# Shaping a nanobody against a helical Hpt protein

A tryptophan, with its broad, flat indole ring, sits among alanines, leucines and acidic side chains in a helical stretch of the target, an Hpt domain-containing protein from Gammaproteobacteria. The sequence shown may be just one domain of that protein, and the binder is a 113-residue nanobody. All structures here are models, and every binding outcome is predicted from them rather than measured.

Target sequence: MTELSPRAQVLQAQLLRRYLDSIPEKLTQLADAWAVVQASAWSADSLARLKTPVHRLAGSAGSYGLEEVGLAARTLDASLKVSGPTPEQQDEIEQQLETLLCALAVAQKKT

Starting nanobody: EVQLVESGGGVVQPGGSLRLSCVASRIEDVNYFMAWYRQTPGNQRDWLATIISDGRTYYADSVKGRFTVSRDNAKNTVYLQMNSLRPEDTALYYCRDFIRMYWGQGTLVTVSS

Modelled complex:
């Protein structure tokens, strides 16, 4: 175990700030993709479109220390592997999306 | 604390119109993702319409062409204009802030002669 050097701490903070600054765009992308899922009655194409930004968040958020975002994104990403979700799975996906959106909004305000 | 307050419900004849309002307590809450739902007793809430941060709107097939969602950021308010109302539109109408995961209390719309 080692603490980060002062130089590494500055770089990490700069990368985190850039990531946090991108959260409004990420929220808009997710909101748009989710609205299309609802409007298309859960079409396979719309679900695939939602999965892309969710998958990116699942892969990236933990490396920035955004553990709540990372957990929410990984949970939803796993649920989006199902094609043709049942009504119960649809309810679960909606709840998981809401959790992810909330986690992103909370992360944005910590700055 | 975020609170959503719906208003504008009432009794209207078939073919009539109503405009619902949803006022959020904080301006940032209407900037991202606001949606309208409705519910009848014993049923799940049905999604109706969504407006996102860039102004794009989406509608359920059941209300397309009859309902219009819009937003006034200066008043921190989202509207649902409902035209050509039918008895089947009778329900409790809710707005929802997906970022804060809040529901409003609802406003009742009754379409009857």
């Amino acid at each position: 175990m080692t603490e980060l050097s002062p130089r590494a701490q500055v770089l990490q903070a700069q990368l985190l700030r850039r990531y946090l600054d991108s959260i409004p765009e990420k929220l808009t992308q997710l909101a748009d993709a989710w609205a299309v899922v609802q409007a298309s009655a859960w079409s396979a194409d719309s679900l695939a479109r939602l999965k892309t930004p969710v998958h990116r968040l699942a892969g990236s958020a933990g490396s920035y220390g955004l553990e709540e975002v990372g957990l929410a994104a990984r949970t939803l990403d796993a649920s989006l592997k199902v094609s043709g979700p049942t009504p119960e799975q649809q309810d679960e996906i909606e709840q998981q999306l809401e959790t992810l959106l909330c986690a992103l909004a909370v992360a944005q305000k910590k700055t | 604390e975020v609170q959503l307050v719906e208003s504008g419900g009432g009794v209207v004849q078939p073919g009539g119109s109503l405009r619902l309002s949803c006022v959020a307590s904080r301006i940032e809450d209407v900037n991202y993702f606001m949606a309208w739902y409705r519910q009848t007793p014993g049923n799940q809430r049905d999604w109706l319409a969504t407006i996102i941060s860039d102004g794009r709107t989406y509608y359920a097939d059941s209300v397309k062409g009859r309902f219009t969602v819009s937003r006034d950021n200066a008043k921190n308010t989202v509207y649902l204009q409902m035209n050509s109302l039918r008895p089947e539109d009778t329900a409790l109408y809710y707005c929802r802030d997906f970022i804060r995961m809040y529901w409003g209390q609802g406003t009742l719309v009754t379409v009857s002669s």

Positions are numbered sequentially along each chain, not by an antibody scheme. Replacements always refer to the binder. Each design is built on the running best and compared with it.

## The binder's three loops

The starting nanobody, our initial running best, has no reliable placement on the target, so its residues have no contacts to assign. The first design makes F98->D and I99->M in CDR3. The calculation disfavors the pair. The binder remains unplaced, and contacts offer no explanation.

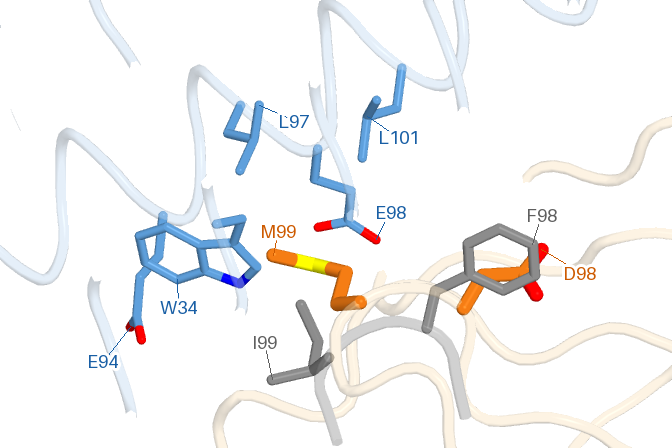
F98->D and I99->M near target W34, E98 and L101, with the old binder laid onto the new pose; close-ups show old side chains in gray, new ones in orange and target residues in blue. Dashes in these pictures mark polar contacts in a single prediction; a bond that most other predictions lack is treated as absent in the text.

T50->A removes a hydroxyl and a methyl group from a CDR2 residue with no known partner. Computed binding goes down. The model is still too uncertain to say why.

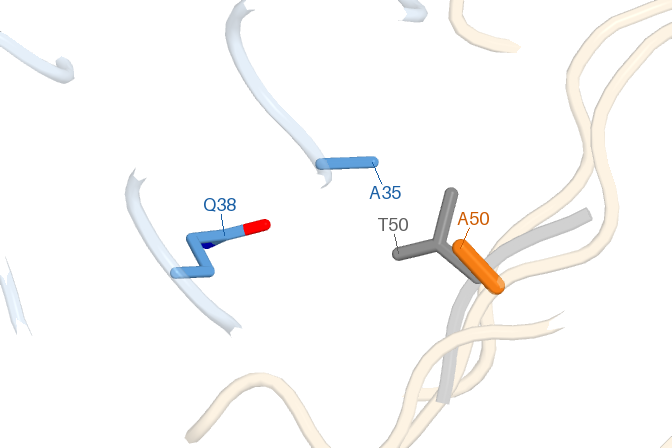
T50->A beside target A35 and Q38.

Y32->N in CDR1 and F98->L in CDR3 exchange two aromatic rings, neither with assigned contacts, for smaller groups. This design comes out behind in the prediction. It is also unplaced, and the two effects cannot be separated.

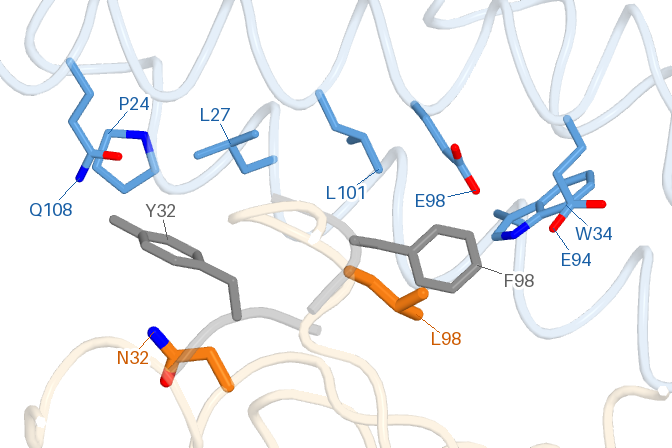
Y32->N and F98->L with target P24, L27, W34 and L101.

Y58->E and Y59->D turn neighboring CDR2 tyrosines, again without known partners, into acids. The result is a predicted loss, with no dependable geometry to explain it.

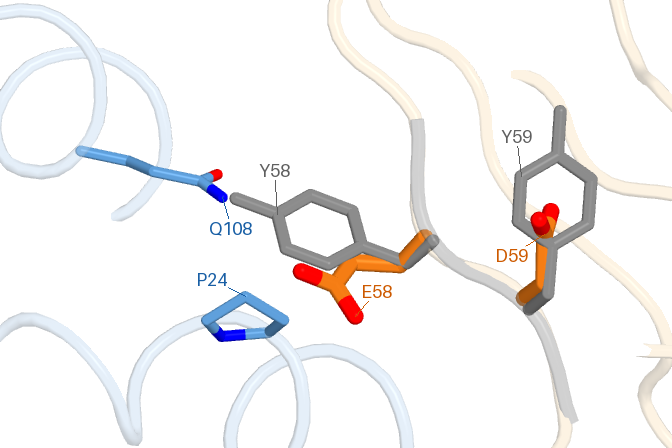
Y58->E and Y59->D with target P24 and Q108, the old binder laid onto the new pose.

I52->M in CDR2 and M101->L in CDR3 swap one hydrophobic shape for another at two positions that have no assigned contacts. The pair is predicted to improve binding and becomes the running best. The nanobody now has a credible pose: its M52 lies against target A31 and D32, and its L101 against target E98. Flexible methionine and compact leucine may fit these surfaces more easily, though neither can be credited alone.

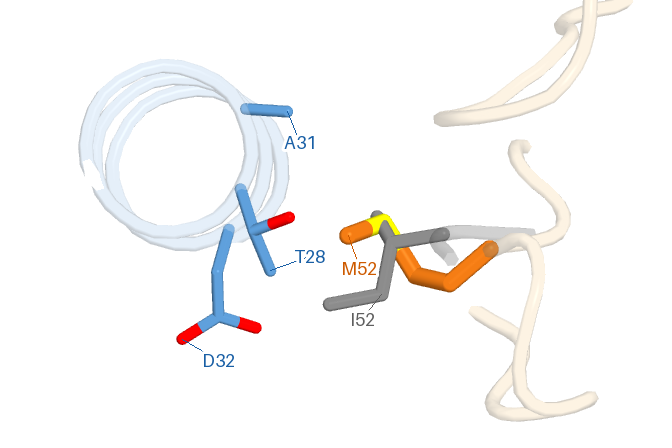
I52->M beside target T28, A31 and D32.

## The helix from L27 to A39 and its neighbors

F33->D puts a charge in CDR1 where a ring rests on target A31 and L101. The calculation disfavors it. The pose becomes uncertain, plausibly because these nonpolar neighbors cannot compensate a carboxylate for the water it gives up.

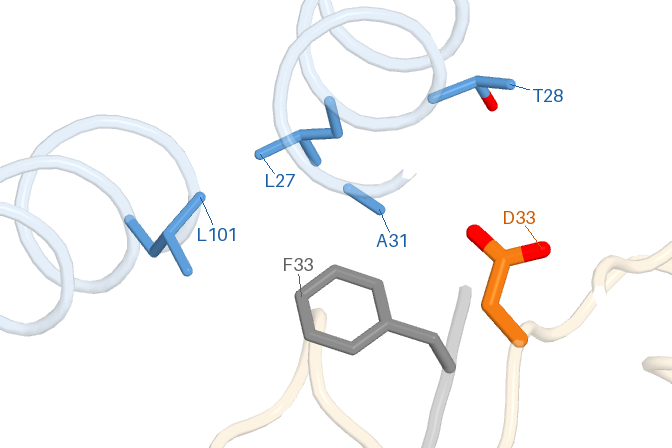
F33->D among target L27, T28, A31 and L101.

The next design combines Y32->S with Y58->W. Binder Y32 touches target L27 and hydrogen-bonds to Q108, while binder Y58 hydrogen-bonds to target D32 and covers A35, V36 and A39. Computed binding falls sharply. No clear placement survives. Serine has little reach and tryptophan lacks tyrosine's hydroxyl, so either could be responsible.

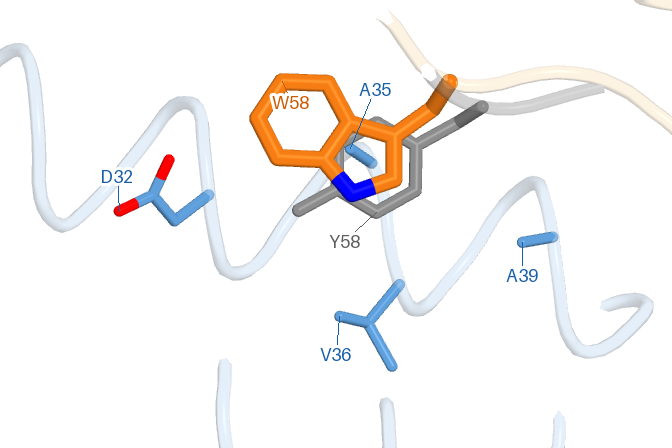
Y58->W beside target D32, A35, V36 and A39.

Y58->N changes only the tyrosine that spans target D32, A35, V36 and A39. The predicted loss is large. Asparagine can form hydrogen bonds, but the model no longer settles on a pose. Tyrosine probably suits this spot because its ring covers small nonpolar side chains while holding a hydroxyl within reach of the acid.

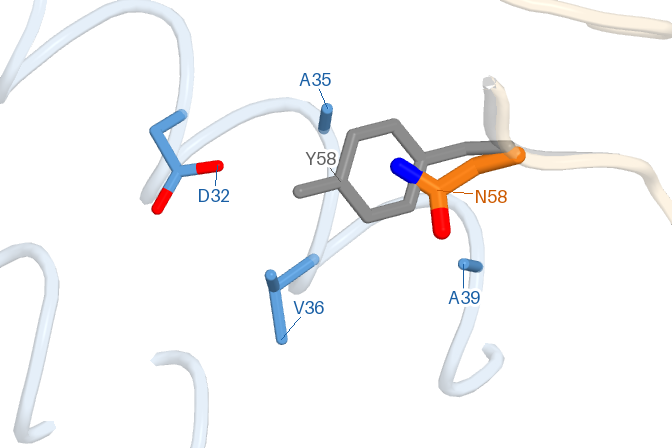
Y58->N with target D32, A35, V36 and A39, the variant laid onto the earlier design's pose.

F98->M replaces the CDR3 ring that leans on target W34 and L101. It comes out far behind in the prediction. The placement is lost, suggesting that hydrophobic character alone does not substitute for the ring in this version of the binder.

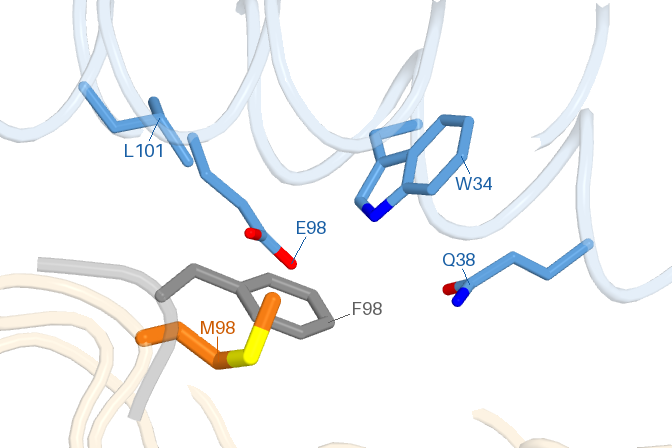
F98->M beside target W34, Q38, E98 and L101.

Y32->D and M52->N alter the binder tyrosine that meets target L27 and Q108 and the methionine that meets target A31 and D32. Together they are predicted to impair binding severely. The complex is left undefined. Both new side chains are shorter and more polar, and either may give up useful nonpolar contact.

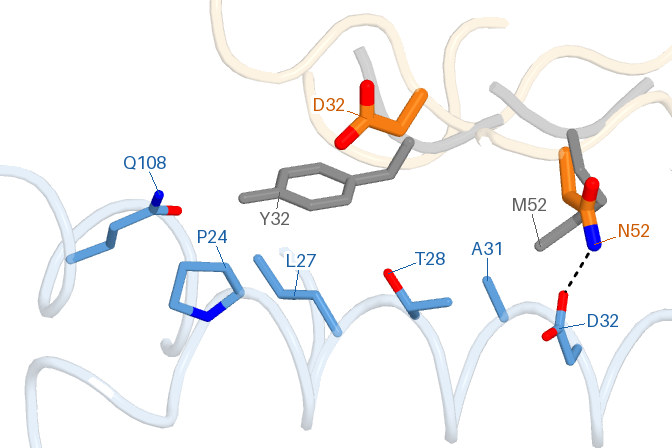
Y32->D and M52->N with target L27, A31, D32 and Q108.

Y32->R changes that tyrosine alone, putting a long, positive side chain by target L27 and Q108. Computed binding goes down. Arginine has reach and hydrogen-bond donors, yet yields no trustworthy pose. As with the smaller polar replacements here, the missing ring may be what matters.

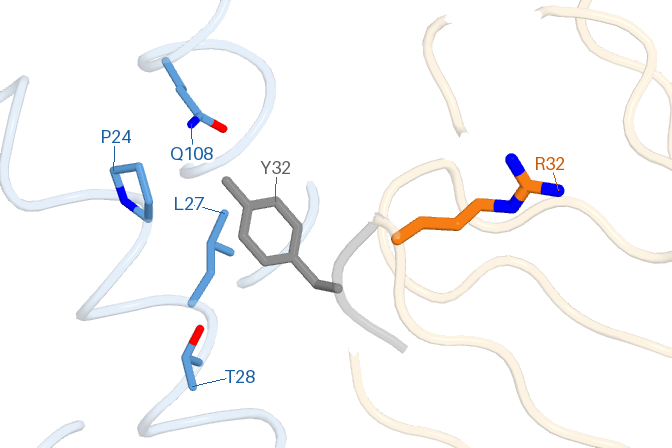
Y32->R near target P24, L27, T28 and Q108.

T50->H enlarges a binder residue that sits against target A35. The calculation strongly disfavors it. The pose dissolves, perhaps because imidazole crowds a close approach to the helix. Alanine also trails threonine in the earlier prediction, so simply being small may not be enough.

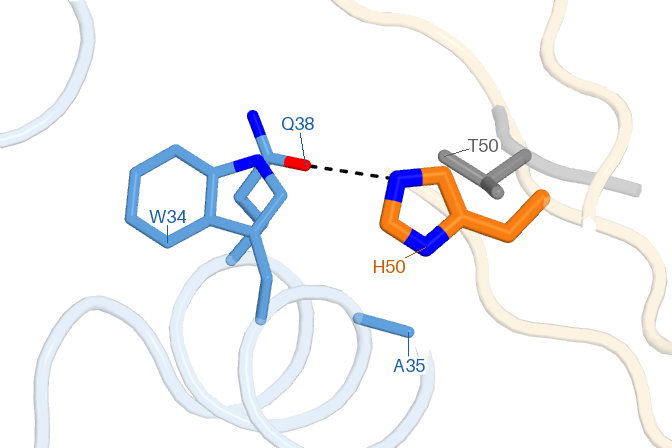
T50->H beside target W34, A35 and Q38.

D29->E lengthens a CDR1 acid that forms a salt bridge with target K109, and Y58->A removes the side chain spanning target D32, A35, V36 and A39. A large predicted loss follows. The binder cannot be placed with confidence. Losing the tyrosine fits the other results at position 58, although the longer acid may contribute.

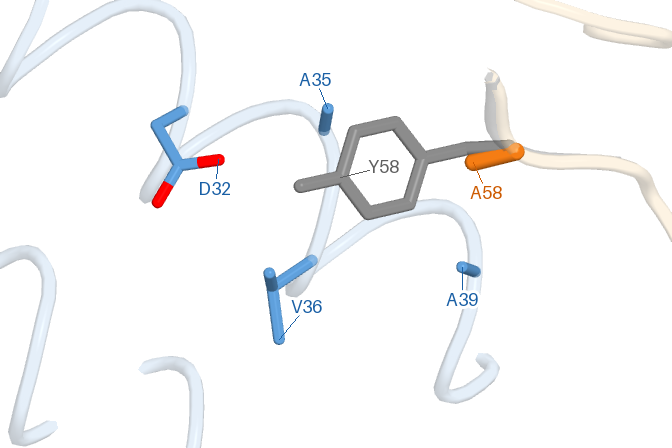
Y58->A with target D32, A35, V36 and A39, the variant laid onto the earlier design's pose.

## The surface around target A31, W34 and L101

D29->S removes the charge paired with target K109, while F98->Q puts an amide in place of the ring on target W34 and L101. This design falls far behind in the prediction. Its placement is unresolved, and the cost could come from the salt bridge, the ring or both.

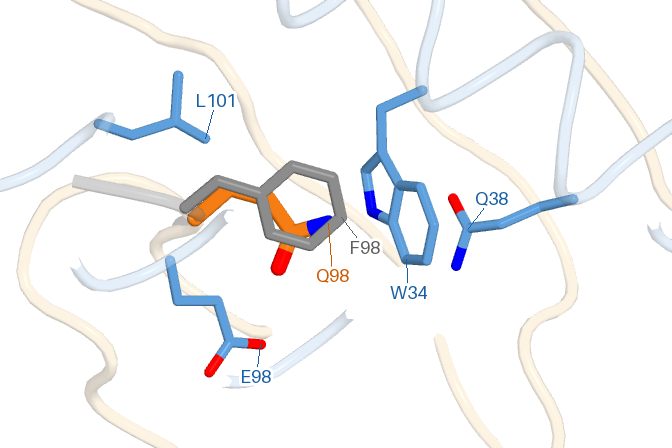
F98->Q beside target W34, Q38, E98 and L101.

F33->V shrinks the binder residue resting on target A31 and L101. The calculation favors it, and it becomes the running best. Valine keeps the A31 contact and gives up target L101. Elsewhere, binder I99 trades target A105 for L27, and binder Y37 loses its hydrogen bond to target E94. A smaller side chain may let the binder reseat, and unlike aspartate, valine keeps the surface facing A31 nonpolar.

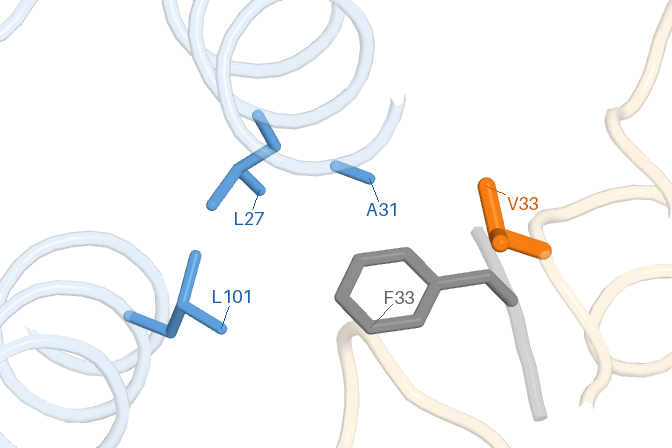
F33->V among target L27, A31 and L101.

F98->Q is now made alone, on the binder carrying V33, where the phenylalanine touches target W34 but no longer target L101. Computed binding rises sharply, making this the running best. The glutamine only grazes target W34, Q38 and L101. However, binder N31 gains contact with target P24, and binder W47 gains a hydrogen bond to target Q38.

Glutamine's own contacts do not explain the predicted gain; removing the ring may instead let other residues settle. Its earlier appearance comes with both D29->S and F33, so either difference could account for the reversal. A replacement that trails in one setting can be worth testing in another.

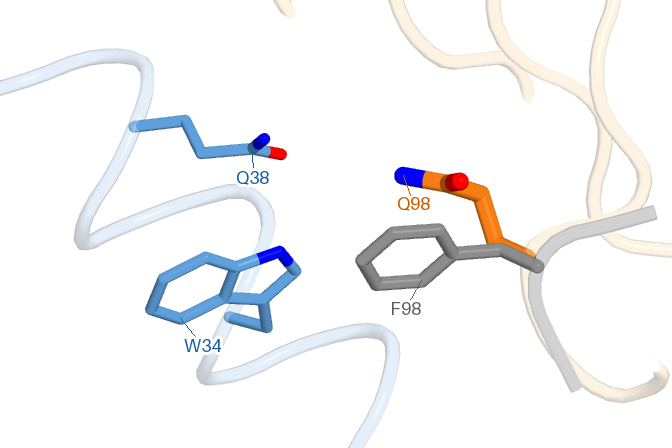
F98->Q beside target W34 and Q38.

## The whole interface

That last design is the best overall. It carries F33->V, I52->M, F98->Q and M101->L, has a confidently modeled interface, and is predicted to bind far better than the start.

Final nanobody: EVQLVESGGGVVQPGGSLRLSCVASRIEDVNYVMAWYRQTPGNQRDWLATIMSDGRTYYADSVKGRFTVSRDNAKNTVYLQMNSLRPEDTALYYCRDQIRLYWGQGTLVTVSS

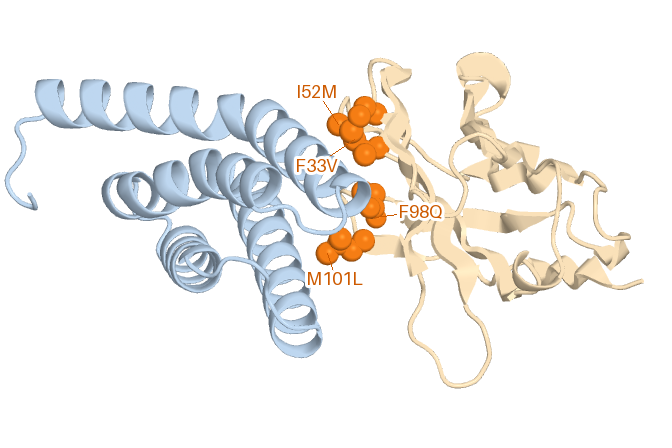
The final complex, with the target in pale blue, the binder in pale orange and the side chains that differ from the start as orange spheres.

The predictions favor compact or flexible nonpolar side chains along the target's helix: binder V33 on A31, M52 on A31 and D32, and I99 on L27. Binder T50 supplies a modest side chain against target A35, and binder L101 lies against target E98. At binder position 58 they favor tyrosine, which covers target A35, V36 and A39 while hydrogen-bonding to D32.

Polar partners complete the modeled interface, though they are not tested by replacement. Binder R56 and R96 form salt bridges with target D32 and E98, respectively. Framework residues Y37 and W47 hydrogen-bond to target Q38, and binder N31 hydrogen-bonds to target T28 and the backbone of P24.

The calculations argue against an acid at binder position 33, alanine or histidine at 50, and giving up Y58. They also favor keeping binder Y32, although it is not among the final contacts. Target W34, for all its size, does not appear to need an aromatic partner: with V33 in place, the predictions favor a lightly touching glutamine at binder position 98.